# Substitutions in a minibinder against Rhodotorula topoisomerase I damage affected protein 2

Target sequence: MLSGSRSPPLSDNSHSPTAASAAASPKPRRDFNAELLRPYLKRLLGAPQITGAVWERDADVLGKRAEEMAGEVKRRMVDLEPAGYKYLCQVSVAERGPGVRGGGAGRAFLSAFWDPTSDVCVSEVYQNDSVVVTILAVAIRIQY

Starting 63-residue binder: MKTLKARPPSDDGKHYQIIGAYNLDPQSEEDIELLLELVREHNEALGLPVPDDFEIEEEEEEN

Backbone model:
Amino acid sequence: MLSGSRSPPLSDNSHSPTAASAAASPKPRRDFNAELLRPYLKRLLGAPQITGAVWERDADVLGKRAEEMAGEVKRRMVDLEPAGYKYLCQVSVAERGPGVRGGGAGRAFLSAFWDPTSDVCVSEVYQNDSVVVTILAVAIRIQY
Amino acid sequence: MKTLKARPPSDDGKHYQIIGAYNLDPQSEEDIELLLELVREHNEALGLPVPDDFEIEEEEEEN
Repeated sequence: MLSGSRSPPLSDNSHSPTAASAAASPKPRRDFNAELLRPYLKRLLGAPQITGAVWERDADVLGKRAEEMAGEVKRRMVDLEPAGYKYLCQVSVAERGPGVRGGGAGRAFLSAFWDPTSDVCVSEVYQNDSVVVTILAVAIRIQY
Repeated sequence: MKTLKARPPSDDGKHYQIIGAYNLDPQSEEDIELLLELVREHNEALGLPVPDDFEIEEEEEEN
């Protein structure tokens, strides 16, 4: 039947297909393709609603937009690969201030919890004089 | 498929943060700990406030 012959350390090459157990069609090994997602994130952050934003006037509208973007990015990730992953998308909007800078530290934590050869983290940041908007997208592979 | 949505409470009024998730199990301590660690590390890197707890809302977006 289906064999989940992954996970065991030091078994045969993980590149060998298990053709003898092809009663169910095994999917090829694949990573989540972050290169398809990054341009999409940049396009979302490049929209005039964000690039023209001023915190004092636009904070509530930006909060609603952040909620929409989190759903849109999550849905995009699911459309790209509907099975085999857990997805996280964090969108944050903050008033720009003396300590508020873009960063990408989330990948280090993913290494502590999951195999860095299968987990993917993509982050994009937009900022102007008034706001910082960040999208963090994470795909974590589920073992079957 | 169920969509899990987590929103940390805002403490300062200067910050919005929305987390959307898919295939996370709200009954799994590992999944919740992963969420909390990602939020903490990301917010610290950006210089944003780190909330002490979160509200998790399940959304059904698929009919």

The binder's second strand pairs, backbone to backbone, with the target strand running from Tyr87 to Glu95. Its first strand sets Lys5 and Arg7 against target Glu67, while its helix covers the target sheet around Leu88 and Gln90. All structures are computed, and every binding outcome is inferred from them, not measured.

Each variant is built on, and compared with, the best design so far, called the reference. Substituted residues belong to the binder, and their contact partners to the target.

## 1. A21L

Ala21, in the pairing strand, only grazes target Lys74, Tyr87 and Leu88. With A21L introduced, predicted affinity rises. Leu21 packs against Leu88, probably because the longer side chain reaches hydrophobic surface that a methyl group leaves exposed. This variant becomes the reference.

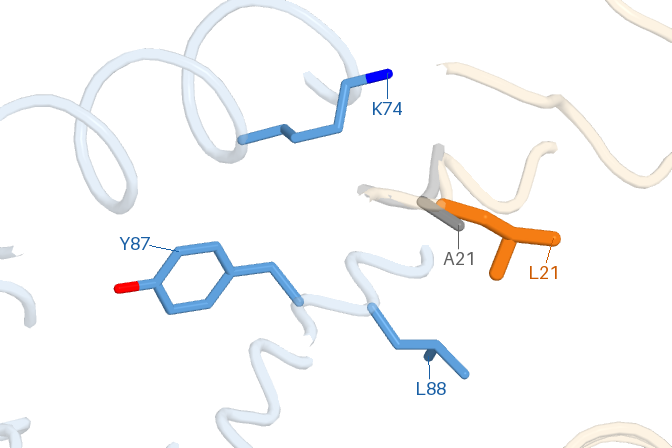
A21L near target Lys74, Tyr87 and Leu88, with the old side chain gray, the new one orange and target residues blue. The close-ups each come from a single predicted structure, whose polar contacts are dashed; the text goes by what most predictions agree on, which may be fewer bonds.

## 2. H15I, G20E and Y22F

In the same strand, His15 rests on target Ala94, Gly20 pairs with the Cys89 backbone, and Tyr22 lies against Lys74, Val78 and Tyr87. The prediction for this trio is better binding. Ile15 adds contact with Ser92, Glu20 with Ala70 and Phe22 with Met77. Broader packing plausibly helps, although the contributions cannot be separated. All three are carried forward.

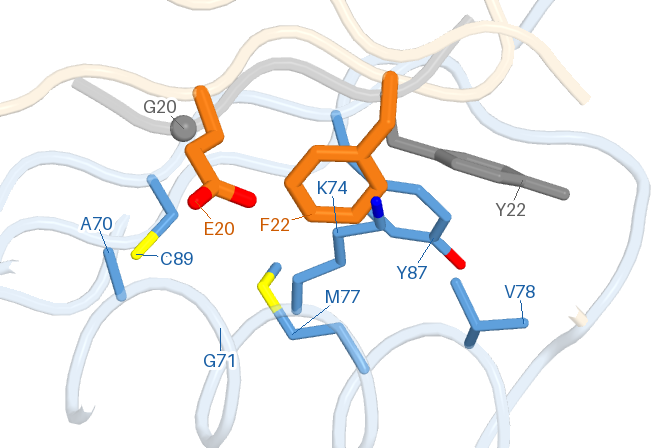
Y22F and G20E with target Ala70, Lys74, Met77, Val78 and Tyr87.

## 3. L24V and G47E

Both positions lie in loops, Leu24 brushing target Lys86 and Gly47 skimming Gly99 and Val100. Taken together, L24V and G47E appear binding-neutral in the model. Both new side chains remain peripheral, which may explain the indifference. The reference stands.

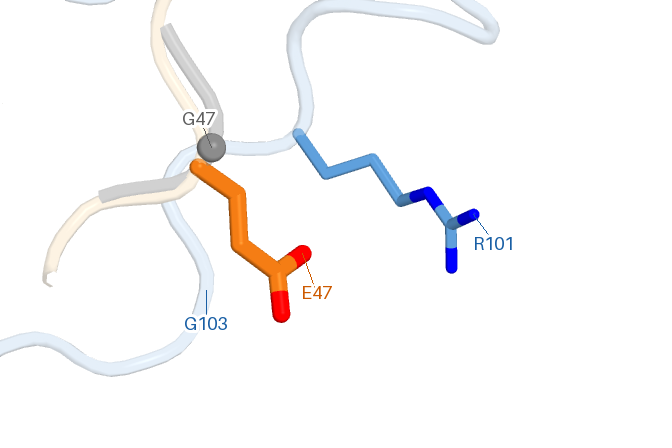
G47E beside target Arg101 and Gly103.

## 4. F22R and L35I

Phe22 covers target Lys74, Met77, Val78 and Tyr87, while helical Leu35 touches Leu88. Carrying F22R and L35I, the binder is essentially unchanged in predicted binding. Arg22 keeps these partners except Met77, and Ile35 still meets Leu88. Arginine's aliphatic stem may partly replace the ring. Neither substitution is retained.

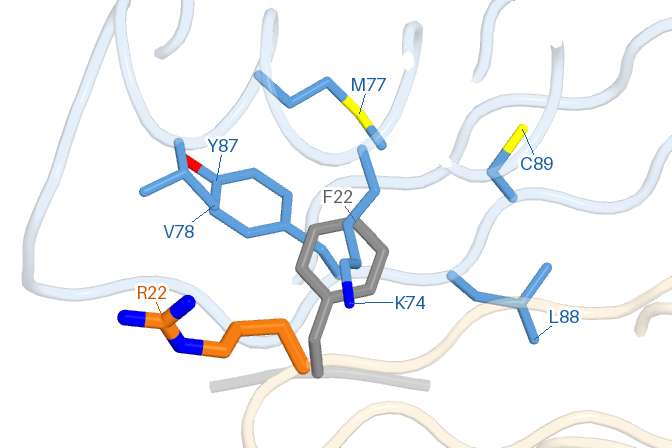
F22R with target Lys74, Met77, Val78 and Tyr87.

## 5. N43Q and E61D

Helical Asn43 hydrogen-bonds to target Gln90, whereas Glu61, near the C-terminus, has no stable partner. Once N43Q and E61D are in place, the binder is predicted to bind more tightly. Gln43 preserves the hydrogen bond, Asp61 forms a salt bridge with Lys74, and binder Leu48 gains contact with target Val132. The added charge pair may contribute, though it is not isolated. This variant becomes the reference.

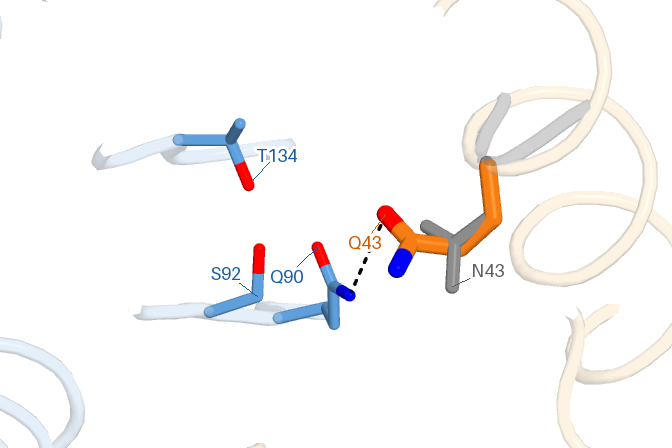
N43Q with target Gln90, Ser92 and Thr134.

## 6. I19A and L34E

Strand residue Ile19 contacts target Leu88 and Gln90, and helical Leu34 contacts Phe113. With I19A and L34E, the complex is expected to be more stable. Ala19 retains only Gln90, while Glu34 forms a salt bridge with Lys86. That pairing may outweigh the lost packing and the loss of binder Gln43's hydrogen bond to Gln90. Both substitutions are kept.

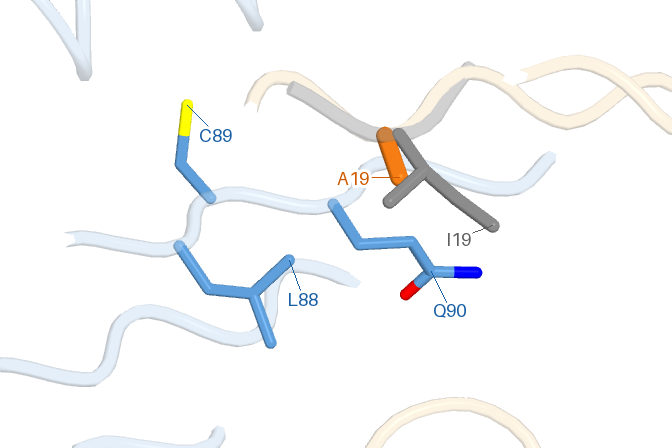
I19A with target Leu88, Cys89 and Gln90.

## 7. R7K, E20D and D31E

Each original residue forms a salt bridge: Arg7 with target Glu67, Glu20 now with Lys74, and Asp31 with Lys86. With R7K, E20D and D31E introduced, predicted affinity falls sharply. Lys7 and Glu31 keep their bridges, but the shorter Asp20 loses both Lys74 and its packing on Ala70. Binder Glu34 also loses Lys86. Side-chain reach therefore seems to matter even when charge is conserved. The variant is discarded.

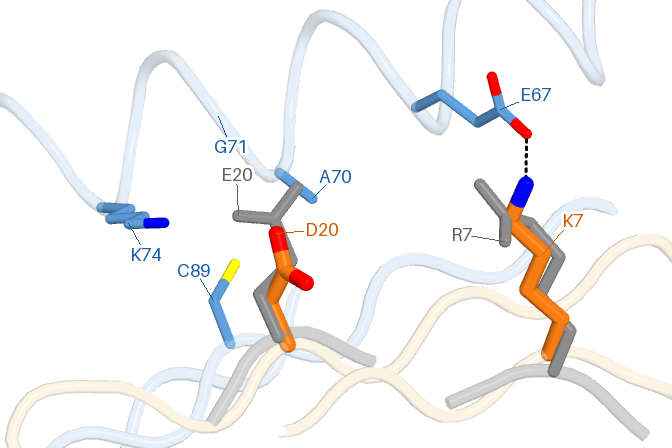
E20D and R7K with target Glu67, Ala70 and Lys74.

## 8. R7N

Arg7 extends from the first strand to target Glu67. In short, R7N is predicted to bind far worse. The variant cannot be placed reliably on the target. Short, neutral asparagine cannot form a salt bridge, suggesting that this charge pair helps anchor the binder. Arg7 stays.

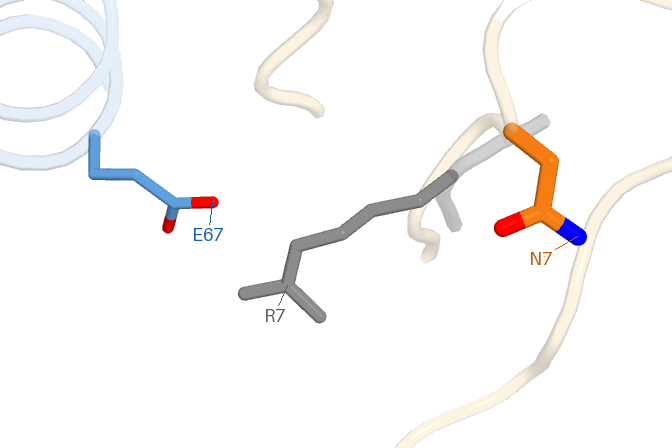
R7N near target Glu67, with the variant laid onto the earlier design's pose.

## 9. I15N and V39L

Ile15 lies over target Ser92 and Ala94, and helical Val39 over Leu88 and Gln90. Taken together, I15N and V39L appear to disfavor predicted binding strongly. Leu39 keeps its partners, but Asn15 barely reaches the target, and binder Gln17 loses its hydrogen bond to Gln90. Lost nonpolar packing at position 15 is a plausible cause, though the larger Leu39 may also shift the interface. The reference is unchanged.

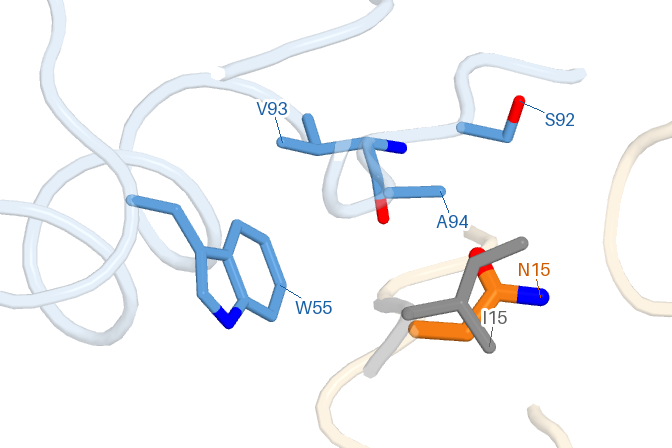
I15N with target Trp55, Ser92, Val93 and Ala94.

## 10. D11K and L24E

Loop residue Asp11 has no consistent partner, and Leu24 only brushes target Lys86. Carrying D11K and L24E, the binder is impaired in predicted binding. Lys11 remains unpaired and Glu24 meets Ala83, while binder Asn23 loses its hydrogen bond to the Tyr85 backbone and its packing on Tyr87. This loop may have been displaced. Neither substitution is kept.

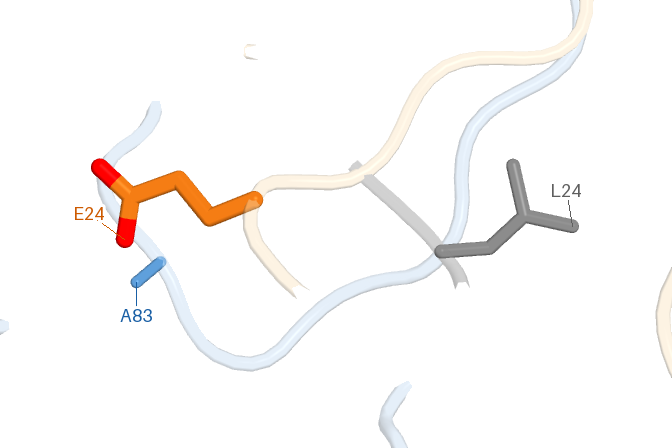
L24E near target Ala83, with the old binder laid onto the new pose.

## 11. L21A, F22Y and N23S

Leu21 packs against target Leu88, Phe22 covers the patch around Val78, and Asn23 bonds to the Tyr85 backbone. Once L21A, F22Y and N23S are made, the binder is expected to bind much more loosely. No dependable pose emerges. L21A undoes an earlier gain, and serine may be too short to replace Asn23, but neither explanation is tested alone. The reference stands.

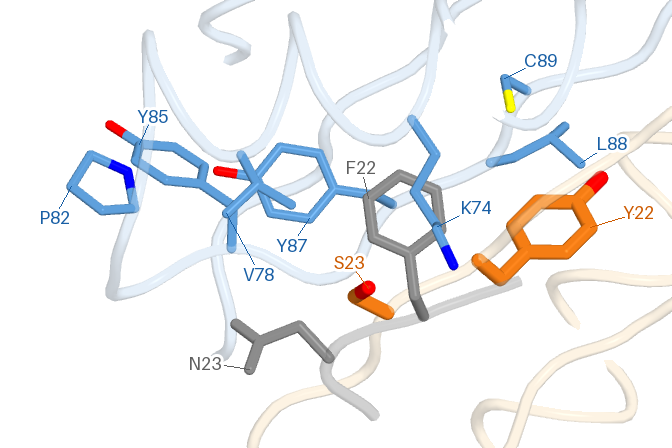
F22Y and N23S near target Lys74, Val78, Tyr85 and Tyr87, with the variant laid onto the earlier design's pose.

## 12. G13P and V39S

Gly13, in the loop before the pairing strand, grazes target Trp55, while Val39 contacts Leu88 and Gln90. With G13P and V39S, the modelled complex is far less stable. Its arrangement is uncertain. Proline may strain the turn, and serine offers little nonpolar surface to Leu88. The variant is dropped.

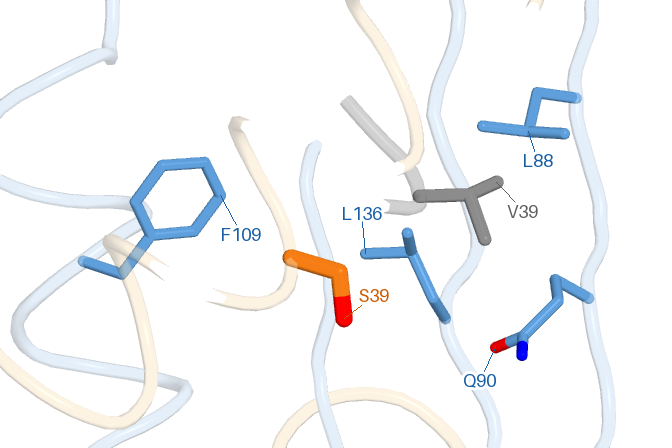
V39S with target Leu88, Gln90, Phe109 and Leu136, the variant laid onto the earlier design's pose.

## 13. G13P and P26V

Gly13 sits at the edge of target Trp55, and loop residue Pro26 has no regular partner. With G13P and P26V introduced, predicted affinity drops steeply. Again the binder has no reliable placement. Lost contacts cannot explain this, and the recurrence of G13P suggests, without proving, that the turn needs glycine's flexibility. Both original residues stay.

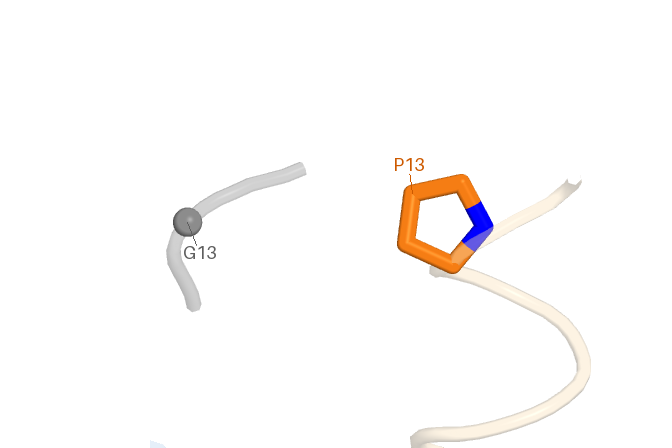
G13P, with the variant laid onto the earlier design's pose and no target residue close enough to draw.

## 14. F22R, D25H and V39S

Phe22 covers the target's Val78 patch, loop residue Asp25 lacks a steady partner, and Val39 meets Leu88 and Gln90. The prediction for this combination is much worse binding. No convincing pose is obtained. Because F22R was tolerated in variant 4 and V39S also appears in variant 12, suspicion falls on Ser39, although His25 cannot be excluded. The reference is retained.

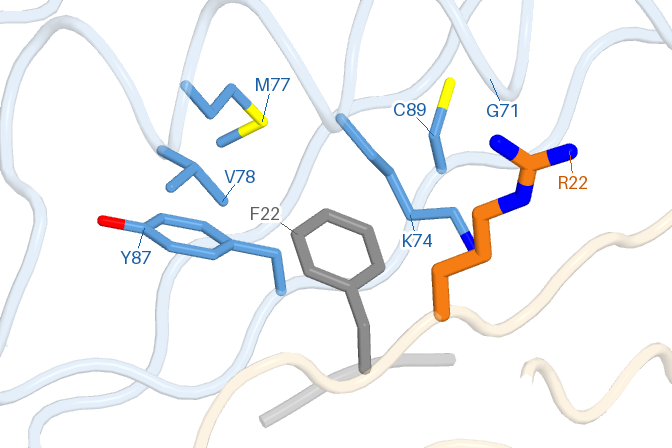
F22R with target Lys74, Met77, Val78 and Tyr87.

## 15. I15S and F22R

Ile15 spans target Ser92 and Ala94, and Phe22 contacts Lys74, Met77, Val78 and Tyr87. Taken together, I15S and F22R appear to disfavor binding in the model. Ser15 retains only Ala94, and neighboring binder Lys14 loses its salt bridge to target Glu95. Arg22 gives up Met77 and places positive charge near Lys74. Given variant 4, reduced packing at position 15 seems the likelier cause, though repulsion may contribute. Neither change is adopted.

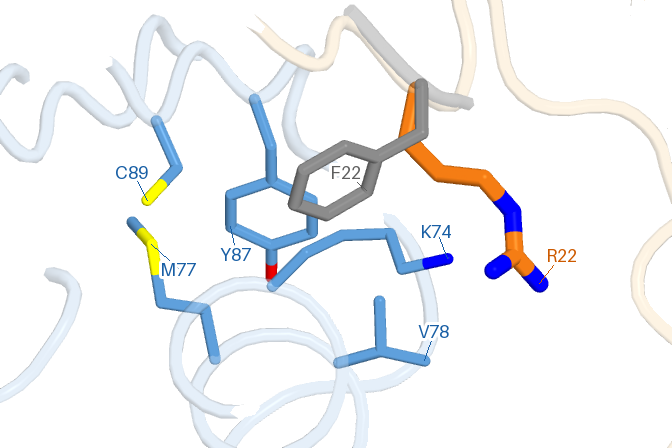
F22R near target Lys74, Met77, Val78, Tyr87 and Cys89.

## 16. I15L and L38K

Ile15 rests on target Ser92 and Ala94, and helical Leu38 on Val138. Carrying I15L and L38K, the binder is severely impaired in predicted binding. Its position on the target is unresolved. Lysine would bring charge into a hydrophobic patch, and leucine may suit the strand less well than β-branched isoleucine. The variant is set aside.

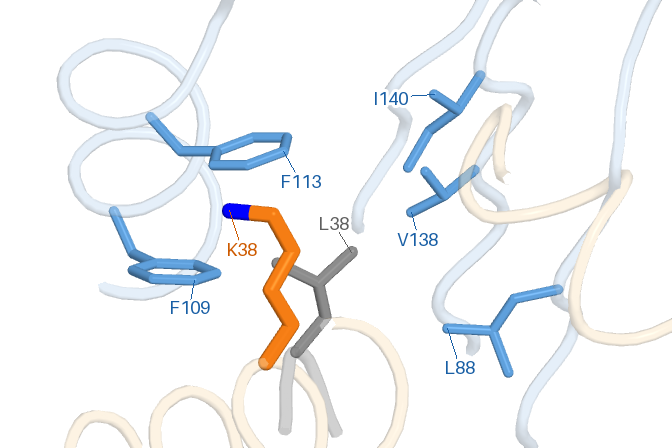
L38K with target Leu88, Phe109, Phe113, Val138 and Ile140, the variant laid onto the earlier design's pose.

## The best design and the target's preferences

Variant 6 is the best overall, with a confidently modelled interface and far better predicted binding than the start. It carries H15I, I19A, G20E, A21L, Y22F, L34E, N43Q and E61D.

Final sequence: MKTLKARPPSDDGKIYQIAELFNLDPQSEEDIEELLELVREHQEALGLPVPDDFEIEEEEDEN

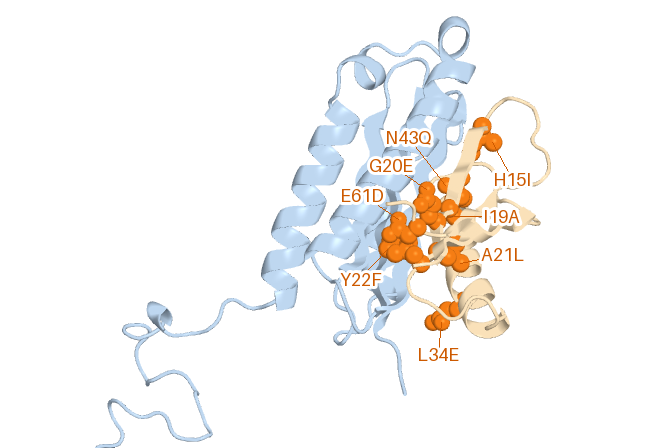
The final complex, with the target pale blue, the binder pale orange and side chains differing from the start as orange spheres.

The predictions favor a binder strand paired along target Tyr87 to Glu95, with Ile15 over Ser92 and Ala94, Leu21 against Leu88, and Phe22 on the Met77, Val78 and Tyr87 patch. Alanine suffices at position 19. In the binder helix, they favor nonpolar residues at positions 35 and 39 facing Leu88, at 38 facing Val138, and at 46 facing Val125 and Thr134.

Around this core, they favor complementary charges of suitable reach: binder Arg7 for target Glu67, Lys14 for Glu95, Glu20 for Lys74, and Asp31 and Glu34 for Lys86. They argue most directly against replacing Arg7 with a short, neutral residue. On the weaker evidence of combined substitutions, they also disfavor polar residues at 15 or 39, charge at 38, proline at 13, shortening Glu20 and disturbing Asn23.